A patch of protein surface that mixes leucines with arginines poses a chemical problem: a binder has to cover greasy side chains while accommodating the positive charges beside them. The site here is such a patch, mostly helical, on the type III-B CRISPR module-associated protein Cmr5 from Thermus.

Target sequence: MRTRSQLWAQGAYERVKEAAQKGGTWAEDYQTMALKFPVLVRQAGLAQALAFVDSRGKEAHKRFLDDLAQVLGRKGGRELAEEALRAELLLYLRLTREVLQASGWFKRFAQALIEGAS

The starting design is a 93-residue minibinder: MTEEELEKLLKAYYEIVMKFQEENKDKEPSEDDYISPPETIKALLEELKEAEENPDDPPGMAEILAGEIVNYLKDQPVFRKFLEKELKKRGLQ

This is the structural model for those sequences.
Amino acid sequence: MRTRSQLWAQGAYERVKEAAQKGGTWAEDYQTMALKFPVLVRQAGLAQALAFVDSRGKEAHKRFLDDLAQVLGRKGGRELAEEALRAELLLYLRLTREVLQASGWFKRFAQALIEGAS
Amino acid sequence: MTEEELEKLLKAYYEIVMKFQEENKDKEPSEDDYISPPETIKALLEELKEAEENPDDPPGMAEILAGEIVNYLKDQPVFRKFLEKELKKRGLQ
């Protein structure tokens, strides 16, 4: 039996590896968002960070958000953003923790697997 | 705002939320300052403690959550006045 954190790490690894295989500026954009997203949450809060990426992100940024959401058991980034907008405070805090835990794995693997990570 | 300034503010928010709970944990809400039940605030603080103790949480998670709690509570008159006083004492307002 694997812990939830181990399942999230495996899901993140597989998705970042796929993004790295695309290469080029697309993979660099994916990596940029994987590195930046935890900072966006710290600065703006969960709901605003999700909405920003969902509404204004490049294709690779939105794919990162979809990947993150799917690791967390949601259909995609839009659903996750809507969930954050409607969550009551206790559930919102728990969601923030889950998002940041999983995004930490995405950040680690994006740094390790995608070439633009100097 | 710089990363250093944000870190300092979020650490202050954590301290203020903990201090508010300690000073008010045994008090009944008054007519003028009720909105948050004591059990709700206690549940929020338990989430902060779990964030501090959980190795799966990145560094600074409890401070991030404290910021969200402050955003929720700052519209309540008693907490807002407490927050303003504590931030002023720390040179953050």

All structures and binding effects here are computed, reflecting a model's judgment of the interface rather than a measurement. Each variant makes one mutation in the binder and is compared with the current lead, initially the starting design.

What does M61L do in the binder's third helix?

Prediction: The modelled interaction gets much weaker. M61 lies against the target's R97 and L100, whereas the leucine variant cannot be placed reliably. Leucine is also hydrophobic, but its shorter, branched shape may fit less well than flexible methionine.

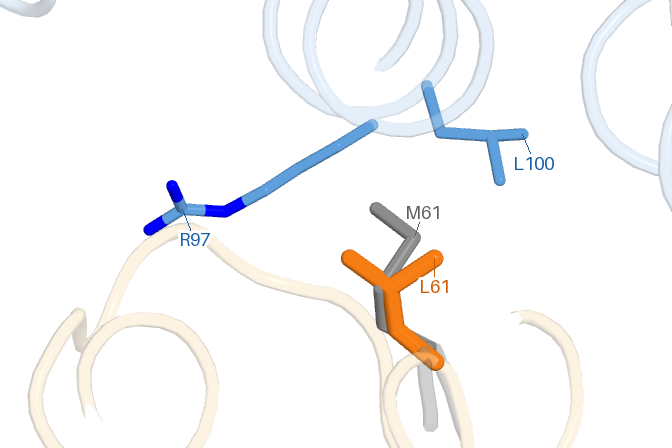
M61L beside the target's R97 and L100, with the old side chain gray, the new one orange and target residues blue. Each close-up shows one of several predicted models, with close polar atoms joined by dashes; the text counts only contacts that most of the models share.

How does E3H, in the first helix, fare?

Prediction: It is a far poorer predicted binder. E3 forms a salt bridge with the target's R42, which a mostly neutral histidine cannot replace. The model finds no dependable binding position for this variant.

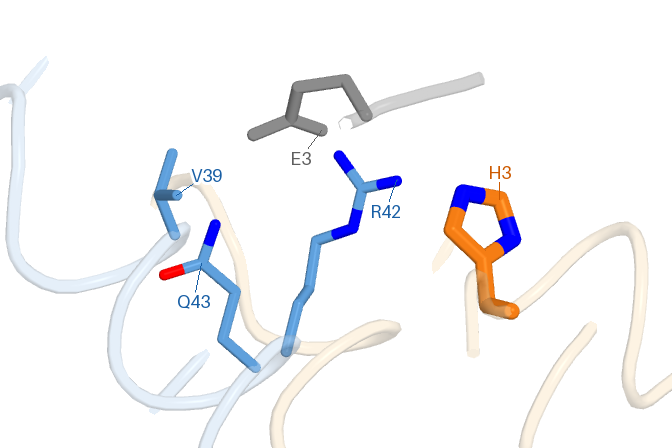
E3H laid onto the earlier design's pose, near the target's V39, R42 and Q43.

What happens with N54Y, in the loop after the second helix?

Prediction: Predicted affinity is much lower. N54 only grazes the target's R97 and Q101, and with tyrosine the complex becomes uncertain. Those faint contacts explain little, though a bulky ring might disturb the loop.

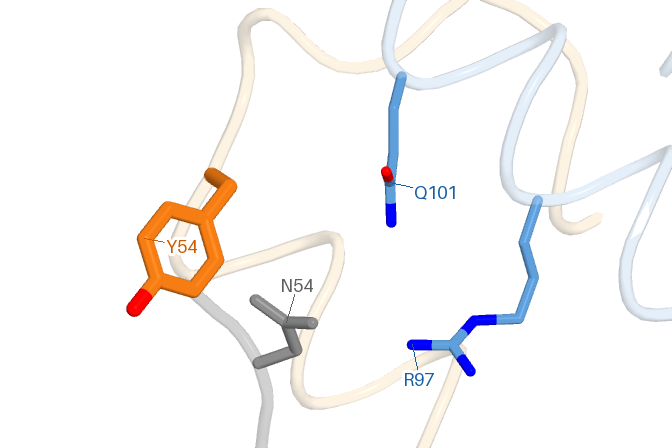
N54Y laid onto the earlier design's pose, with the target's R97 and Q101.

And L65A, in the third helix?

Prediction: The variant is far less likely to bind, by the model. L65 nestles among the target's L93, T96 and R97. Alanine probably leaves a hollow in the middle of the interface, and no convincing complex emerges.

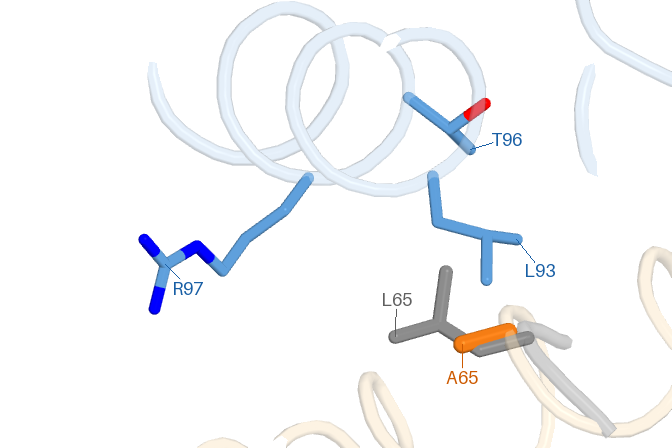
L65A with the target's L93, T96 and R97.

What about L44A, in the second helix?

Prediction: This variant is predicted to bind more tightly, and it becomes the current lead. L44 touches the target's L89, L90 and L93, while alanine reaches only L89. The binder's E3 also loses its bridge to the target's R42, and the binder's L6 leaves R42 and Q43. Lost contacts don't explain a gain, but a smaller side chain may let the helix settle more comfortably.

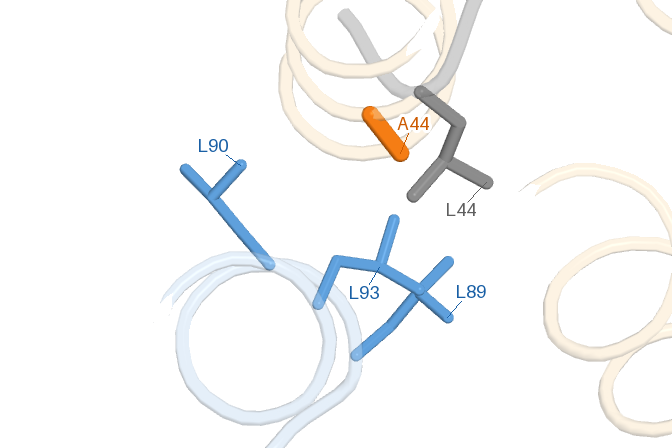
L44A with the target's L89, L90 and L93.

With L44A carried forward, how does M61W do?

Prediction: Binding is predicted to be much weaker. Methionine's fit against the target's R97 and L100 gives way to an unreliable pose. Since leucine also fares badly here, the site seems to favor a slender, flexible chain.

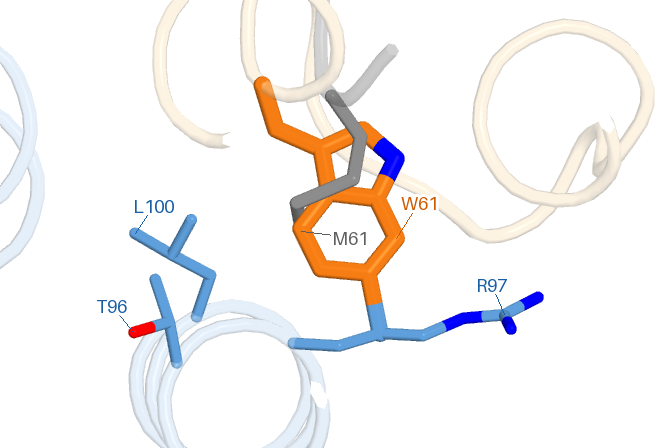
M61W with the target's T96, R97 and L100.

What is the effect of D57F, in the loop before the third helix?

Prediction: The modelled interaction weakens sharply. D57 makes a salt bridge with the target's R97 and a hydrogen bond to Q101. Phenylalanine can do neither, and the model cannot dock the variant with confidence.

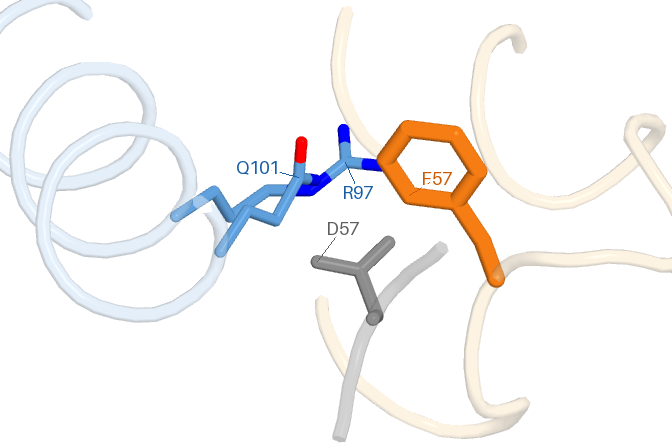
D57F laid onto the earlier design's pose, beside the target's R97 and Q101.

How does E68R, a charge reversal in the third helix, turn out?

Prediction: Predicted affinity falls a long way. In the current lead E68 rests on the target's Y92 and L93, but with arginine no pose is trustworthy. A longer, positive side chain may be hard to accommodate on this arginine-rich face.

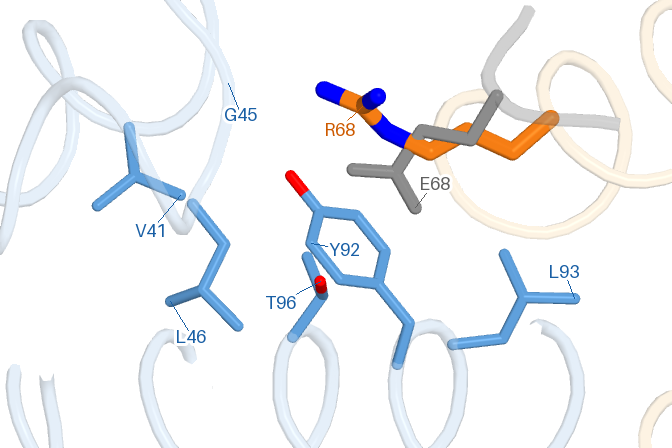
E68R among target residues including L46, Y92, L93 and T96.

What does A43G do in the second helix?

Prediction: The result is a much poorer predicted binder. The methyl group of A43 meets the target's L90. Glycine removes it and tends to destabilize helices, and either effect could account for the uncertain complex.

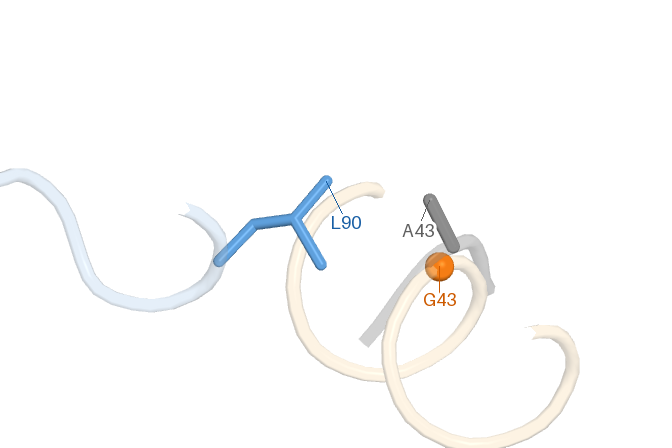
A43G beside the target's L90.

What comes of M18A, in the first helix?

Prediction: The modelled interaction gets much stronger, making this the current lead. Neither methionine nor alanine here keeps steady contact with the target. Elsewhere, the binder's E3 regains its bridge to the target's R42, the binder's E47 now touches the target's L93, and the binder's E68 recovers a hydrogen bond to the target's backbone at L46. The effect looks indirect, perhaps a shift in how the binder's helices sit together.

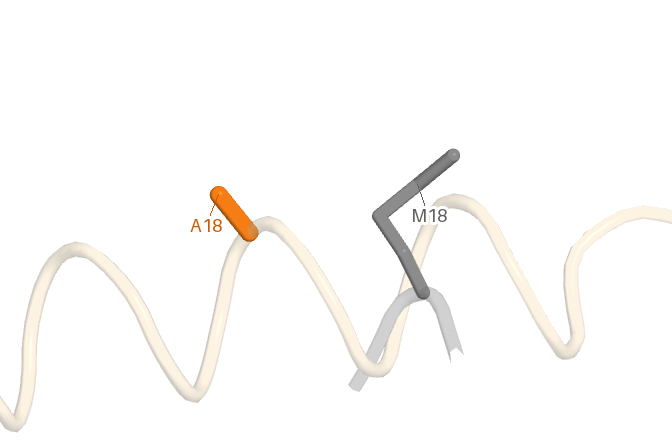
M18A, with the old binder laid onto the new pose and no target residue close enough to be drawn.

With L44A and M18A in place, how does E47D fare in the second helix?

Prediction: It is predicted to bind far more weakly. E47 lies along the target's L93, R94 and R97 and forms salt bridges with the arginines. Aspartate keeps the charge but is one carbon shorter, and it merely brushes L93 and R97. Reach appears to matter.

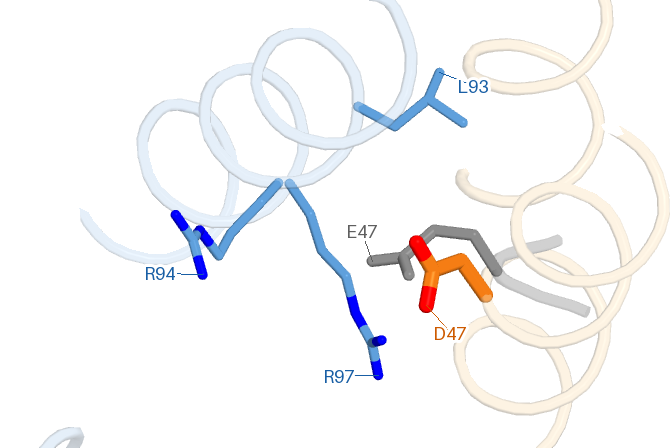
E47D with the target's L93, R94 and R97.

What if A44L restores the original leucine?

Prediction: The variant is much less likely to bind, by the model. Leucine extends the contact from the target's L89 to L90 and L93, while the binder's E3 loses its bridge to the target's R42. Alanine is thus favored with or without M18A, suggesting that extra bulk here hinders the overall fit.

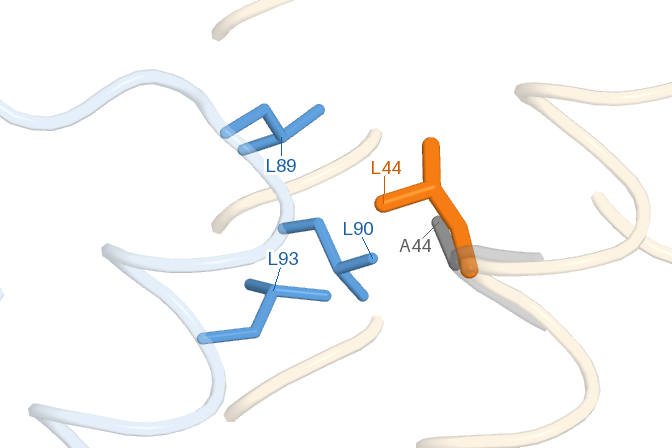
A44L with the target's L89, L90 and L93.

How does the model respond to E68L?

Prediction: Predicted affinity is far lower. E68 touches the target's Y92 and hydrogen-bonds to the backbone of L46. Leucine covers Y92, L93 and T96 but cannot make that bond. The binder's E3, I64 and L65 also lose touch with the target's R42, L100 and T96, respectively. Added hydrophobic contact seems a poor trade for a polar anchor.

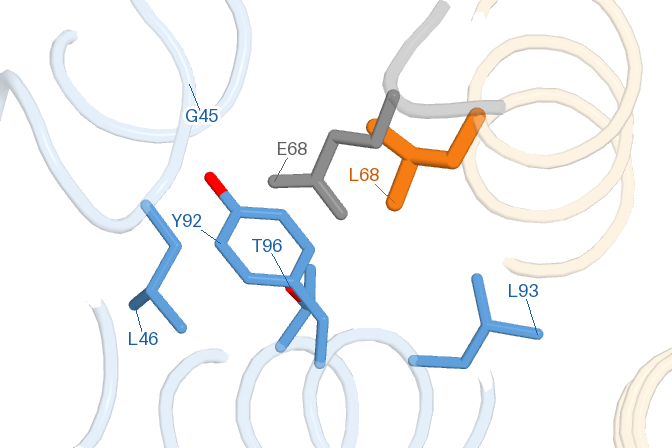
E68L with the target's G45, L46, Y92, L93 and T96.

What about D57N, which swaps an acid for its amide?

Prediction: The modelled interaction is much weaker, with no reliable pose. Asparagine is about aspartate's size and could still hydrogen-bond to the target's Q101, but it cannot form the salt bridge with R97. Together with D57F, this points to a need for negative charge.

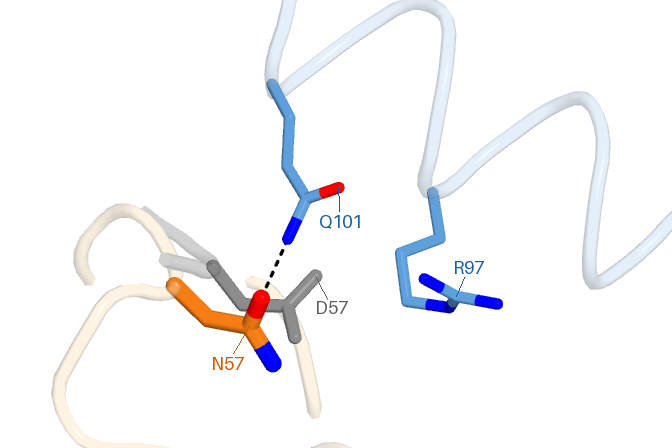
D57N with the target's R97 and Q101.

Where does E68W leave the design?

Prediction: It becomes a far poorer predicted binder. Tryptophan keeps the contact with the target's Y92 but not the hydrogen bond to L46. The binder's E3 and I64 also part from the target's R42 and L100, so the large ring may be nudging the binder out of place.

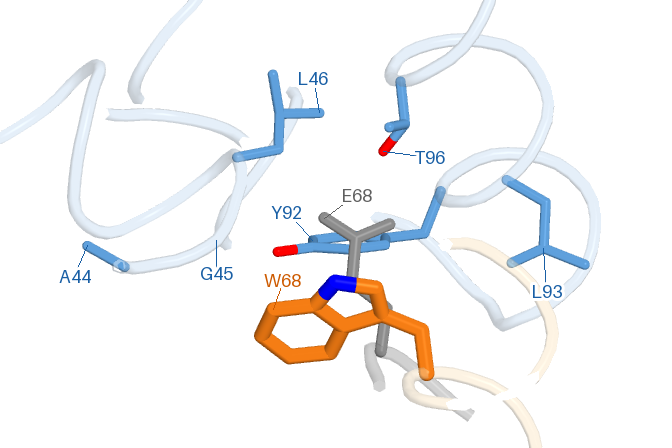
E68W among target residues including L46, Y92, L93 and T96.

What does the loop mutation D56S do?

Prediction: The variant is predicted to bind more weakly. D56 lightly touches the target's S5 and Q101, and serine skims only Q101. Such marginal contacts hardly explain the decline, which may involve the lost charge or the loop's shape.

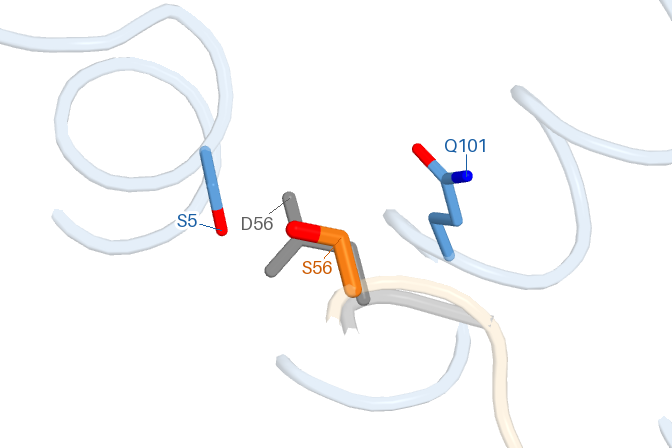
D56S with the target's S5 and Q101.

How does E68D, with a shorter acid, compare?

Prediction: Predicted affinity drops steeply. Aspartate touches the target's Y92 and L93 but misses the backbone of L46, and the bridge from the binder's E3 to the target's R42 disappears. With arginine, leucine and tryptophan also disfavored, this position seems to need both glutamate's acid group and its length.

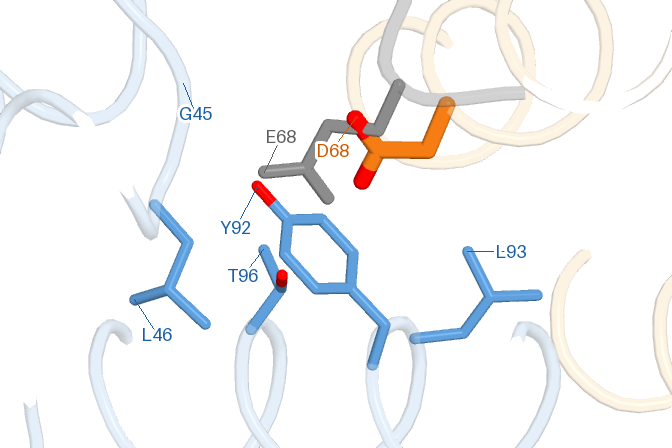
E68D with the target's G45, L46, Y92, L93 and T96.

What happens with E50Y, in the second helix?

Prediction: Binding is far less likely, by the model. E50 leans on the target's R97 and forms a salt bridge with it. Tyrosine can stack against arginine in principle, but here the pose becomes doubtful, plausibly because the charge pairing is gone.

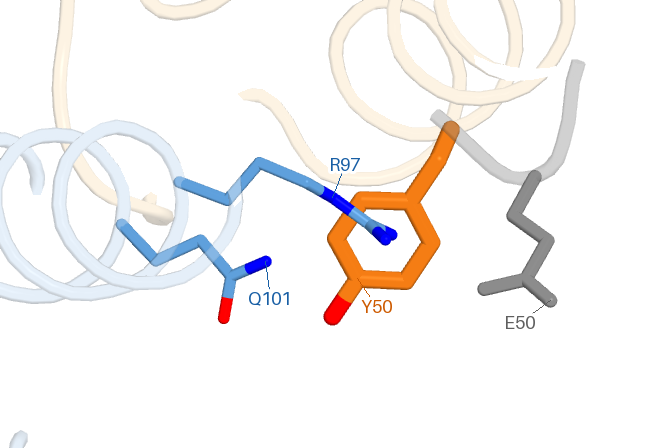
E50Y laid onto the earlier design's pose, near the target's R97 and Q101.

And what is the effect of E47A?

Prediction: The modelled interaction gets far weaker. Alanine keeps none of glutamate's contacts with the target's L93, R94 and R97. The binder's A51 also leaves R97, and its E3 loses the bridge to the target's R42. As with E47D, the side chain apparently cannot span the gap to R94 and R97.

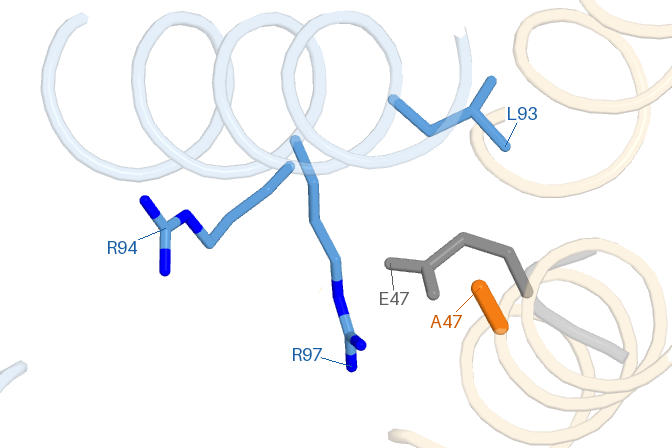
E47A with the target's L93, R94 and R97.

The best design overall carries L44A and M18A. It is a far better predicted binder than the start, and its interface is modelled with confidence.

Final sequence: MTEEELEKLLKAYYEIVAKFQEENKDKEPSEDDYISPPETIKAALEELKEAEENPDDPPGMAEILAGEIVNYLKDQPVFRKFLEKELKKRGLQ

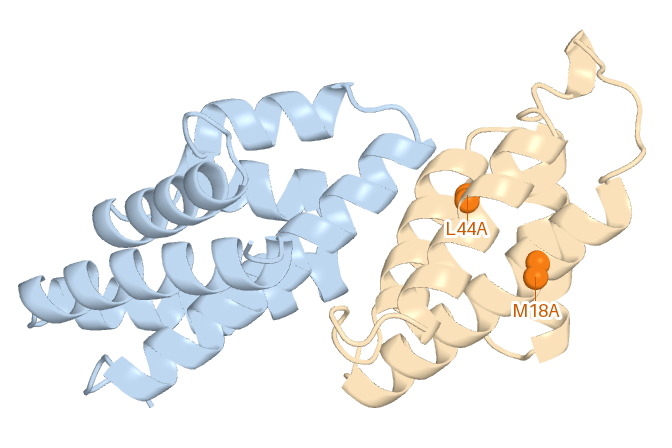
The final complex, with the target pale blue, the binder pale orange and the side chains that differ from the start shown as orange spheres.

For this target, the predictions favor acids that can reach their partners. The binder's E47, E50 and D57 surround the target's R97, with E47 also pairing with R94 and D57 bonding to Q101. The binder's E3 meets the target's R42, and its E68 reaches the target's backbone at L46.

The hydrophobic surface around the target's L89, L90, L93 and L100 appears to want a close match in shape: methionine at binder position 61, leucine at 65, and alanine at 43 and 44. The binder's L6, I64, I69 and Y72 add contacts but are untested. Away from the interface, alanine is favored over methionine at binder position 18.

The predictions argue against neutralizing, reversing or shortening the interface acids, trimming the binder's L65 or A43, and adding bulk at its positions 44, 54 or 61. Touching more of the target does not by itself raise predicted affinity.